Mutations in a nanobody designed against a homeodomain-like protein

The target is a homeodomain-like protein from Emiliania huxleyi, possibly a single domain of the full protein. The binding site is a largely helical surface near its N-terminus, with both hydrophobic and polar side chains. All structures and mutational effects described here are computed rather than measured by experiment.

Target sequence: KEWSPHEDELIRRGVEQLGCRWRVIAAQLPGRSDDAVRNRWSRLQDTAKSRTGGRDGGERSSWTRAEDDVIVQGVSELGHKWFEIARRLPGRTDHAIRNRW

Starting nanobody (VHH) sequence: EVQLQASGGGLVQPGGSLRLSCAASGIELLLNTMSWYRQAPGKQREVVATIKGSGITRYQDSVEGRFTISRDMAKNTVYLQMNSLKPEDTAVYFCNARPIFQPGVQYWGQGTQVTVSS

Predicted structure:
């Protein structure tokens, strides 16, 4: 069974707000086990890294003012939706952005 | 159904402390992002402190170092410890819950008045 965009968004929101509590997140996704959710999260992270061209999911170098401005604006518009904000910063992960905030 | 009961407000002198409580029913704290907001007369309601389901906290710059949000999962209660209170902290304080898995939904408690005055 393919993963829907809605399910992917719930996983992202769950990780953002709960961390790696896979059983809690999976309880909100009918028909999905905690293992399935964890595996899907891993694939979502792998796809994000490939799309951005970055080497890892953490901070790699000094943060620029332009990047800080994107974070501030993203939080203003979206709140703490680090995955959504990360789409505006090629080469930075949601974990790196959250840590910078 | 869902109820957020805020309490602990009062009159206090500058430099004093208060502890606000928000007793929740109908929701689980783990599944909600919990926040304290405040609204001074003539001003917009503003977020003061937030605690995620994970326990990670965030504070408005003007209260960081003075206010601490915390929670007790067994009592299903969220707290705001307010130290070194200033007259500008005078406001009605509100408890807010945002269900993690229901985007756009939020619940508000009744406000509790905090007055910091000589």
């Amino acid at each position: 069974k393919e993963w829907s965009p809605h399910e992917d968004e719930l996983i992202r929101r769950g990780v953002e707000q709960l961390g790696c509590r896979w059983r809690v997140i999976a309880a909100q996704l009918p028909g999905r086990s905690d293992d399935a959710v964890r595996n899907r999260w891993s694939r979502l992270q792998d796809t994000a890294k490939s799309r951005t061209g970055g080497r890892d999911g953490g901070e790699r170098s000094s943060w620029t003012r332009a990047e800080d401005d994107v974070i501030v604006q993203g939080v203003s518009e979206l709140g703490h939706k680090w995955f959504e904000i990360a789409r505006r910063l090629p080469g930075r992960t949601d974990h790196a952005i959250r840590n910078r905030w | 159904e869902v109820q957020l009961q805020a309490s602990g407000g009062g009159l206090v002198q500058p430099g004093g402390s208060l502890r606000l409580s928000c007793a929740a029913s109908g929701i689980e704290l783990l599944l909600n992002t919990m926040s304290w907001y405040r609204q001074a007369p003539g001003k917009q309601r503003e977020v003061v402190a937030t605690i995620k389901g994970s326990g990670i906290t965030r504070y408005q710059d003007s209260v960081e170092g003075r206010f601490t949000i915390s929670r007790d999962m067994a009592k299903n209660t969220v707290y705001l410890q307010m130290n070194s209170l200033k007259p500008e902290d005078t406001a009605v304080y509100f408890c807010n819950a945002r269900p993690i898995f229901q985007p756009g939904v939020q619940y508000w408690g009744q406000g509790t008045q905090v007055t910091v005055s000589s």

Numbering is sequential along each chain and follows no antibody scheme. Mutations are all in the binder, and each mutant is built on and compared with the best design so far.

1. Of the starting design and its F101M mutant, the starting design is predicted to be the far better binder. In CDR3, F101 lies against target L10, G14, L18, I25 and Q28, whereas the mutant cannot be placed reliably. A flexible methionine probably fills this mostly hydrophobic patch less well than a flat, rigid ring.

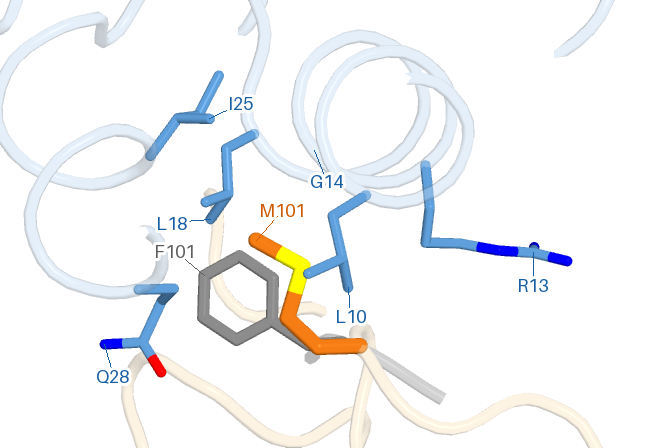
F101M with target L10, R13, G14, L18, I25 and Q28; in the close-ups, old side chains are gray, new ones orange and target residues blue. Only one of the repeated predictions is pictured each time, with dashes for its possible hydrogen bonds; the text counts only contacts that most of the models share.

2. For binding to the target, R98Q/Q102R is predicted to be inconsequential. Neither CDR3 position touches the target consistently before or after mutation, and the net charge is unchanged. The binder shifts position, but the pair is not retained.

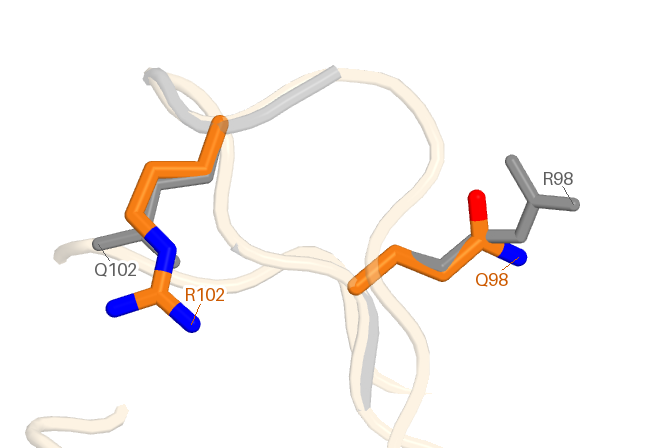
R98Q/Q102R, with the old binder laid onto the new pose and no target residue near enough to draw.

3. The predicted effect of G53R on target engagement is a large reduction. In CDR2, G53 forms a backbone-to-backbone hydrogen bond with target Q17, and with arginine no dependable binding mode emerges. Such a close backbone approach may leave little room for a side chain.

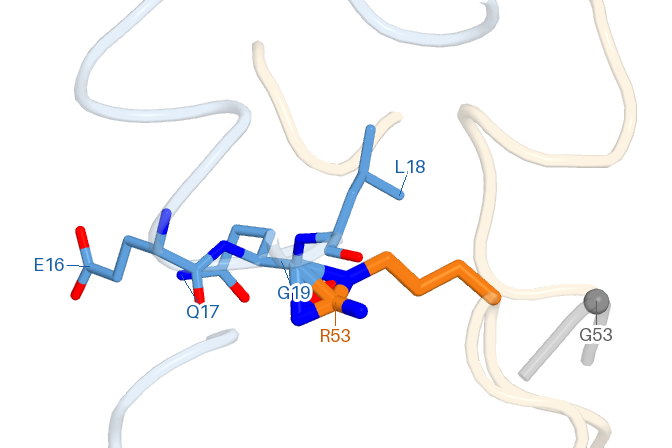
G53R with target E16, Q17, L18 and G19.

4. In a word, the prediction for P103V is neutral. Proline and valine at this CDR3 position both rest against target R13, although the pose changes. One small nonpolar residue seems to substitute for the other without gaining a partner, and proline stays.

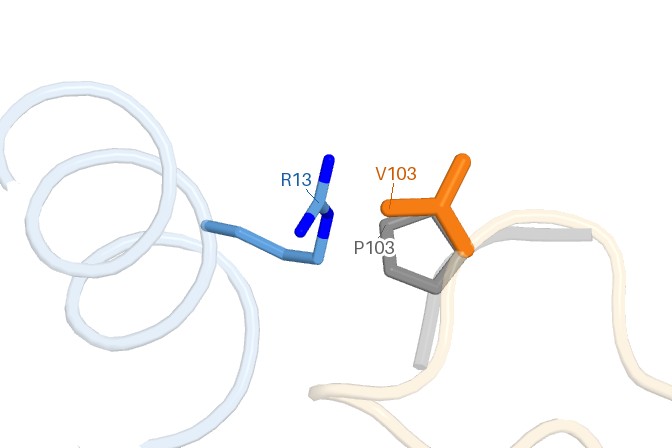
P103V with target R13.

5. Applied to this binder, L31Q is predicted to be detrimental to binding. L31 in CDR1 only grazes target V24 and Q28, yet the mutant's placement is uncertain. These light contacts hardly explain the loss; leucine may instead help to shape the loop.

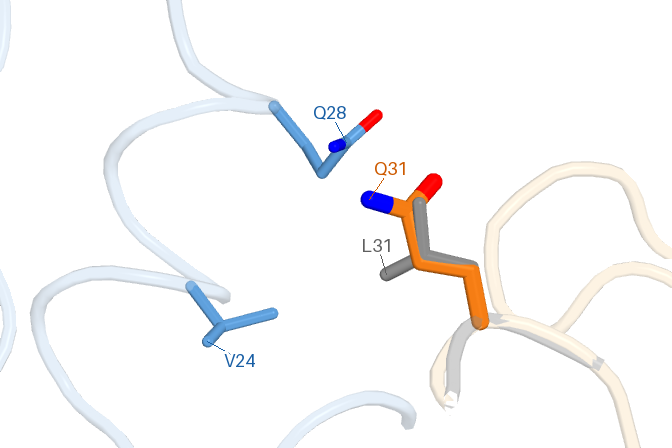
L31Q laid onto the earlier design's pose, with target V24 and Q28.

6. Between the best design so far and its T33S mutant, the prediction favors the mutant. T33 in CDR1 hydrogen-bonds to target Q17, which serine only brushes. However, the binder repositions and gains contacts elsewhere: S54 adds a hydrogen bond to the backbone of target Q17, the P99 backbone bonds to target R13, and P103 reaches target L10. Removing the methyl group appears to let the other loops seat better. T33S is carried forward.

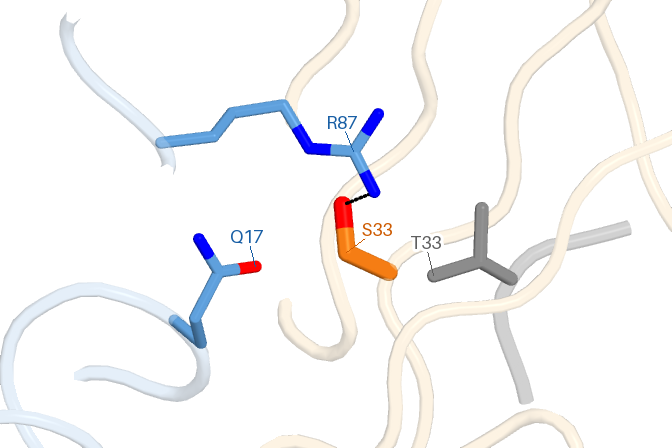
T33S with target Q17 and R87.

7. For binding, L30I is expected to be very harmful. L30 in CDR1 sits against target L18 and V24, and the mutant has no well-defined position on the target. Isoleucine is equally hydrophobic but branches nearer the backbone, which suggests that shape matters here.

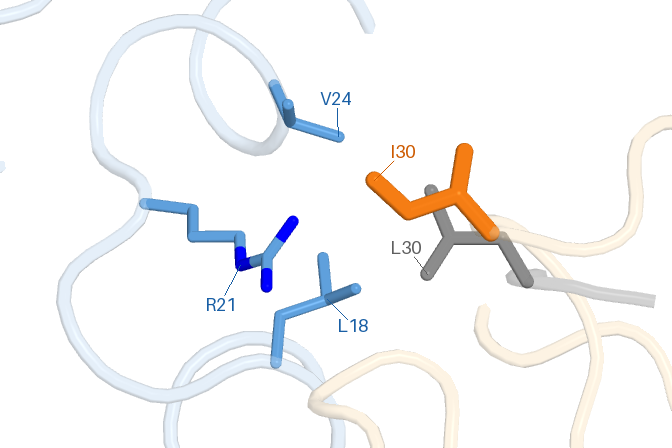
L30I with target L18, R21 and V24.

8. With Q106V, predicted target engagement improves relative to the best design so far. Neither glutamine nor valine at this CDR3 position makes lasting contact with the target, so the contacts do not account for the gain. The pose shifts, perhaps through a change in loop conformation. Q106V joins T33S.

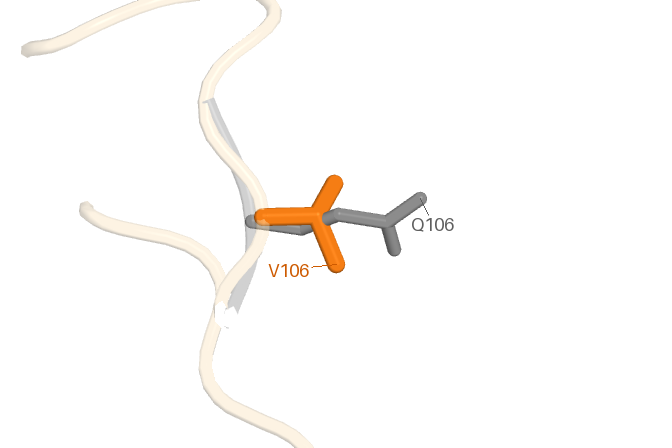
Q106V, with the old binder laid onto the new pose and no target residue near enough to draw.

9. In short, L31V/S54N is predicted to be much worse. L31 lightly touches target V24 and Q28, while S54 in CDR2 hydrogen-bonds to the backbone of target Q17 and contacts target L18. The double mutant cannot be modelled in place with confidence. The larger asparagine might disturb this close fit, or valine might alter CDR1, but their effects cannot be separated.

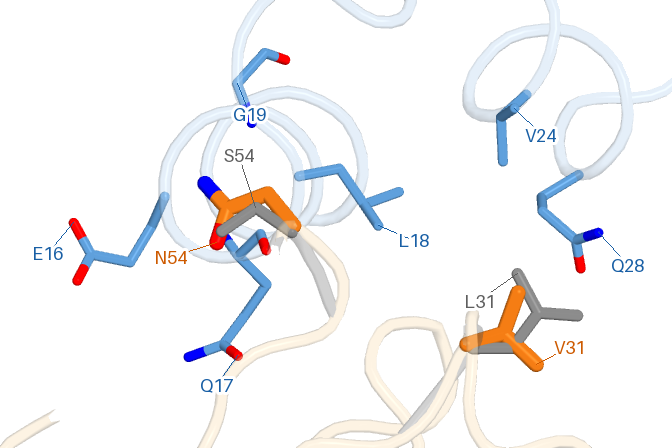
L31V/S54N laid onto the earlier design's pose, with target E16, Q17, L18, G19, V24 and Q28.

10. In this binder, G53I is predicted to be strongly detrimental. Glycine provides the backbone hydrogen bond to target Q17, and isoleucine, like arginine, leaves the pose unresolved. Since charged and hydrophobic replacements fare alike, the likely requirement is glycine's small size or its backbone freedom.

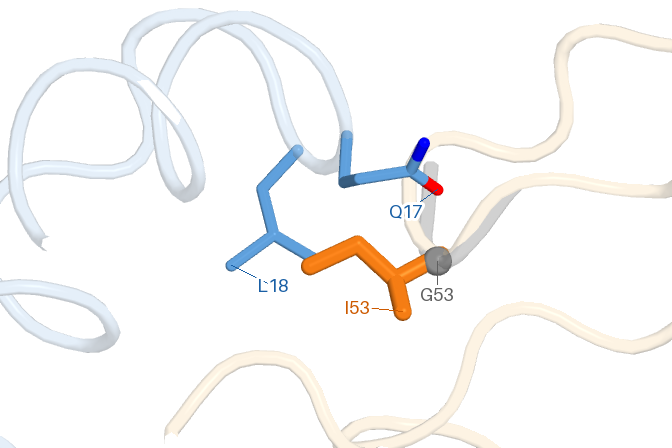
G53I laid onto the earlier design's pose, with target Q17 and L18.

11. Of the best design so far and the S33T/K52R mutant, the former is predicted to bind much better. Threonine regains its hydrogen bond to target Q17, but the pose shifts and the bonds that S54 and P99 acquired with T33S disappear. In CDR2, K52 forms a salt bridge with target E16; arginine bonds to that residue's backbone instead, while still lying against target Q17. Either mutation could contribute to the loss.

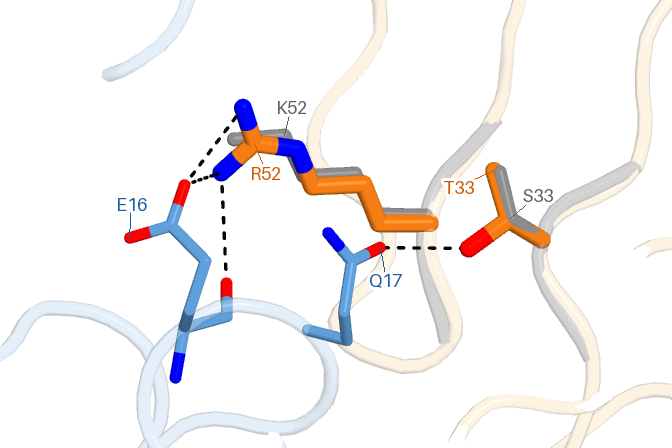
S33T/K52R, with the old binder laid onto the new pose, and target E16 and Q17.

12. For binding, P99D is computed to be very harmful. The backbone of P99 in CDR3 hydrogen-bonds to target R13, and the mutant yields no trustworthy pose. Although aspartate might seem suited to a nearby arginine, the existing bond uses the main chain, and a charged side chain may be poorly accommodated here.

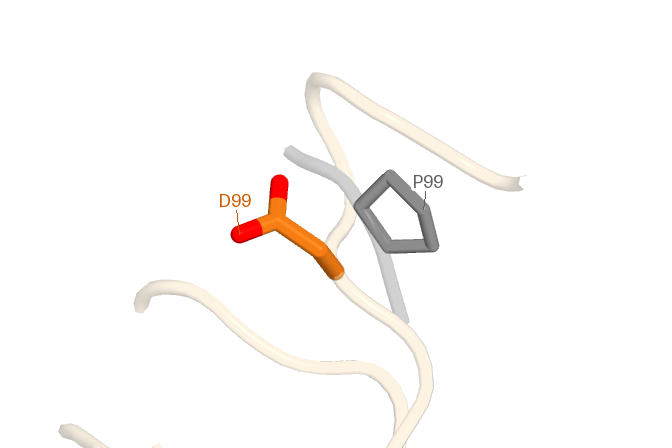
P99D, with no target residue near enough to draw.

13. The modelled effect of S33T/R58E on target engagement is a large reduction. R58 in CDR2 lies near the like-charged target R88; glutamate removes that pairing but finds no steady partner. Threonine again bonds to target Q17, and the same S54 and P99 bonds are lost as in mutant 11. This recurrence implicates threonine and leaves the effect of R58E itself unknown.

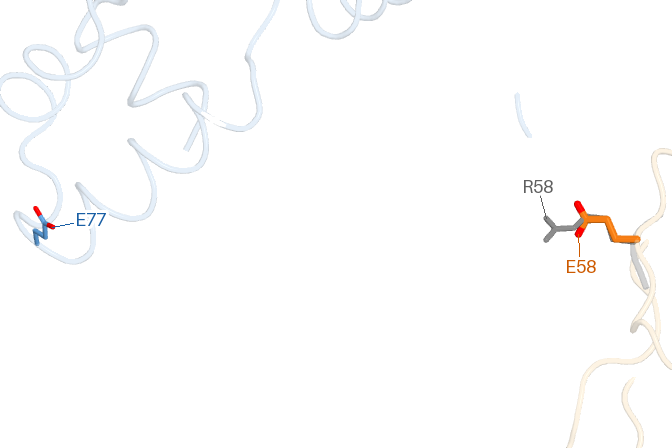
R58E with target E77.

14. Summed up in a word, the prediction for P103M is worse. Proline now contacts target L10 and R13, whereas methionine contacts target E9 and R13. Exchanging a hydrophobic partner for a charged one plausibly makes for poorer packing.

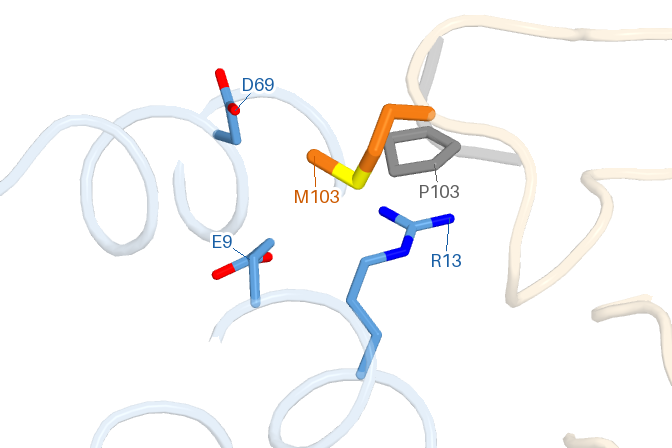
P103M, with the old binder laid onto the new pose, and target E9, R13 and D69.

15. Applied to this binder, P99A/P103I is predicted to be beneficial. Alanine preserves the backbone hydrogen bond to target R13. Isoleucine keeps proline's contacts with target L10 and R13 and adds target H6 and E9, covering more of the helix than valine or methionine did. This wider packing is a plausible source of the gain, although neither mutation is tested alone. Both are carried forward.

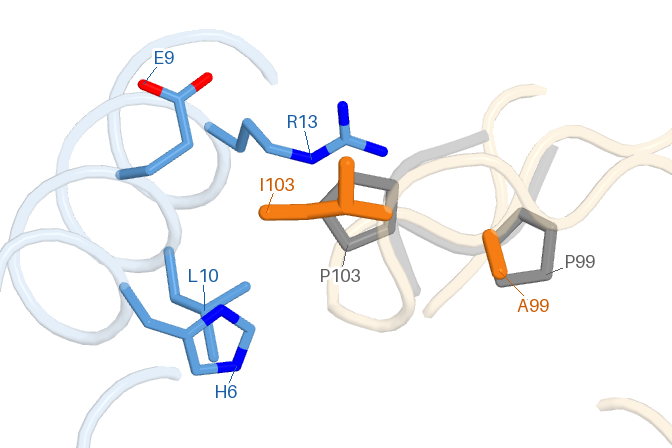
P99A/P103I with target H6, E9, L10 and R13.

16. Neither the best design so far nor its I100T mutant is predicted to be the better binder. I100 in CDR3 bonds to target R13 through its backbone and packs against target R13, Q17 and L18. Threonine keeps all but the L18 contact, and one hydrogen bond from the G53 backbone to target Q17 is also lost. Its similar branching may preserve enough of the fit, but isoleucine stays.

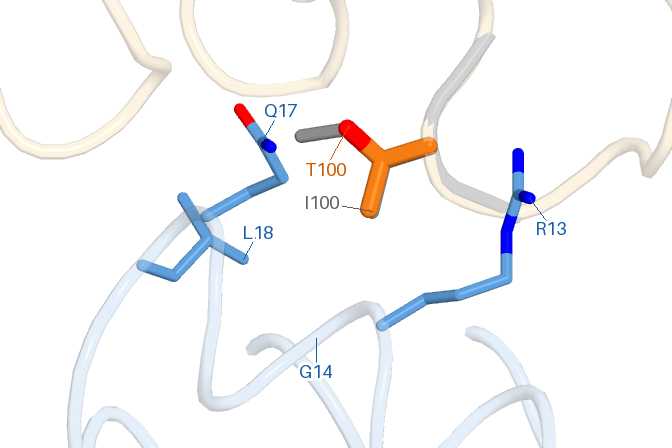
I100T with target R13, G14, Q17 and L18.

17. For binding, I100E is predicted to be very harmful. Isoleucine lies among target R13, Q17 and L18, and with glutamate no reliable complex is obtained. As threonine is tolerated, the problem is probably charge or length rather than polarity alone, despite the nearby arginine.

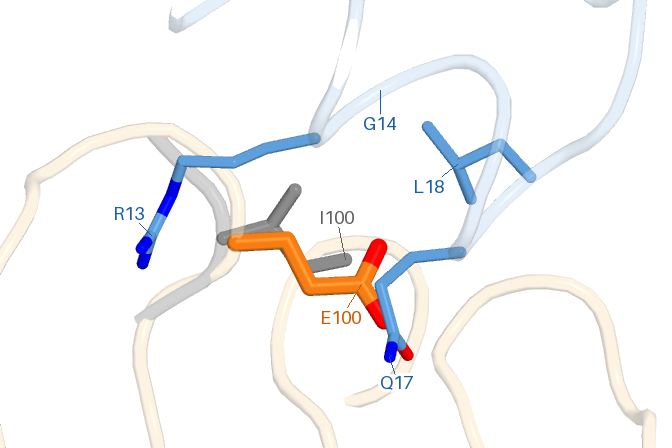
I100E laid onto the earlier design's pose, with target R13, G14, Q17 and L18.

The best design overall is mutant 15, which carries T33S/P99A/P103I/Q106V. It is predicted to bind far better than the starting design, and its interface is modelled with moderate confidence.

Final sequence: EVQLQASGGGLVQPGGSLRLSCAASGIELLLNSMSWYRQAPGKQREVVATIKGSGITRYQDSVEGRFTISRDMAKNTVYLQMNSLKPEDTAVYFCNARAIFQIGVVYWGQGTQVTVSS

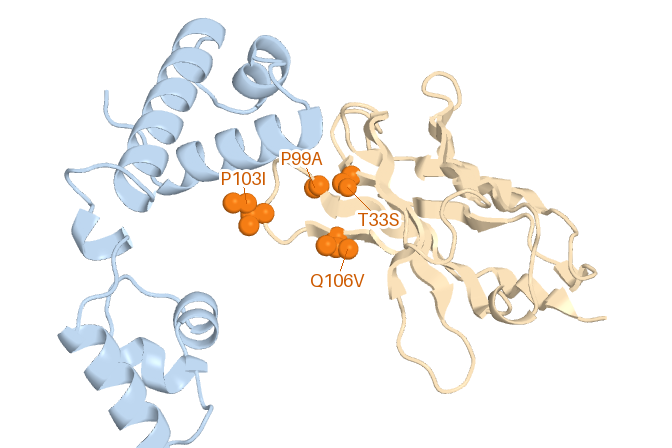
The final complex, with the target pale blue, the binder pale orange and side chains that differ from the start as orange spheres.

The predictions favor a binder that covers the target's hydrophobic patch with closely fitting side chains: aromatic F101 over target L10, G14, L18, I25 and Q28, and L30 against target L18 and V24. Isoleucine at binder position 103, paired with A99, extends the packing to target H6 and E9. Binder position 100 accepts a branched, uncharged residue, either isoleucine or threonine.

The polar contacts rely largely on backbone atoms, with binder G53 and S54 holding target Q17, and binder A99 and I100 holding target R13. Binder K52 adds a salt bridge to target E16. The predictions also favor serine over threonine at binder position 33, leucine at 31 and, for reasons the contacts do not reveal, valine at 106. They disfavor bulky residues at binder position 53, acidic residues at 99 or 100, methionine at 101 or 103, and even the conservative change to isoleucine at 30.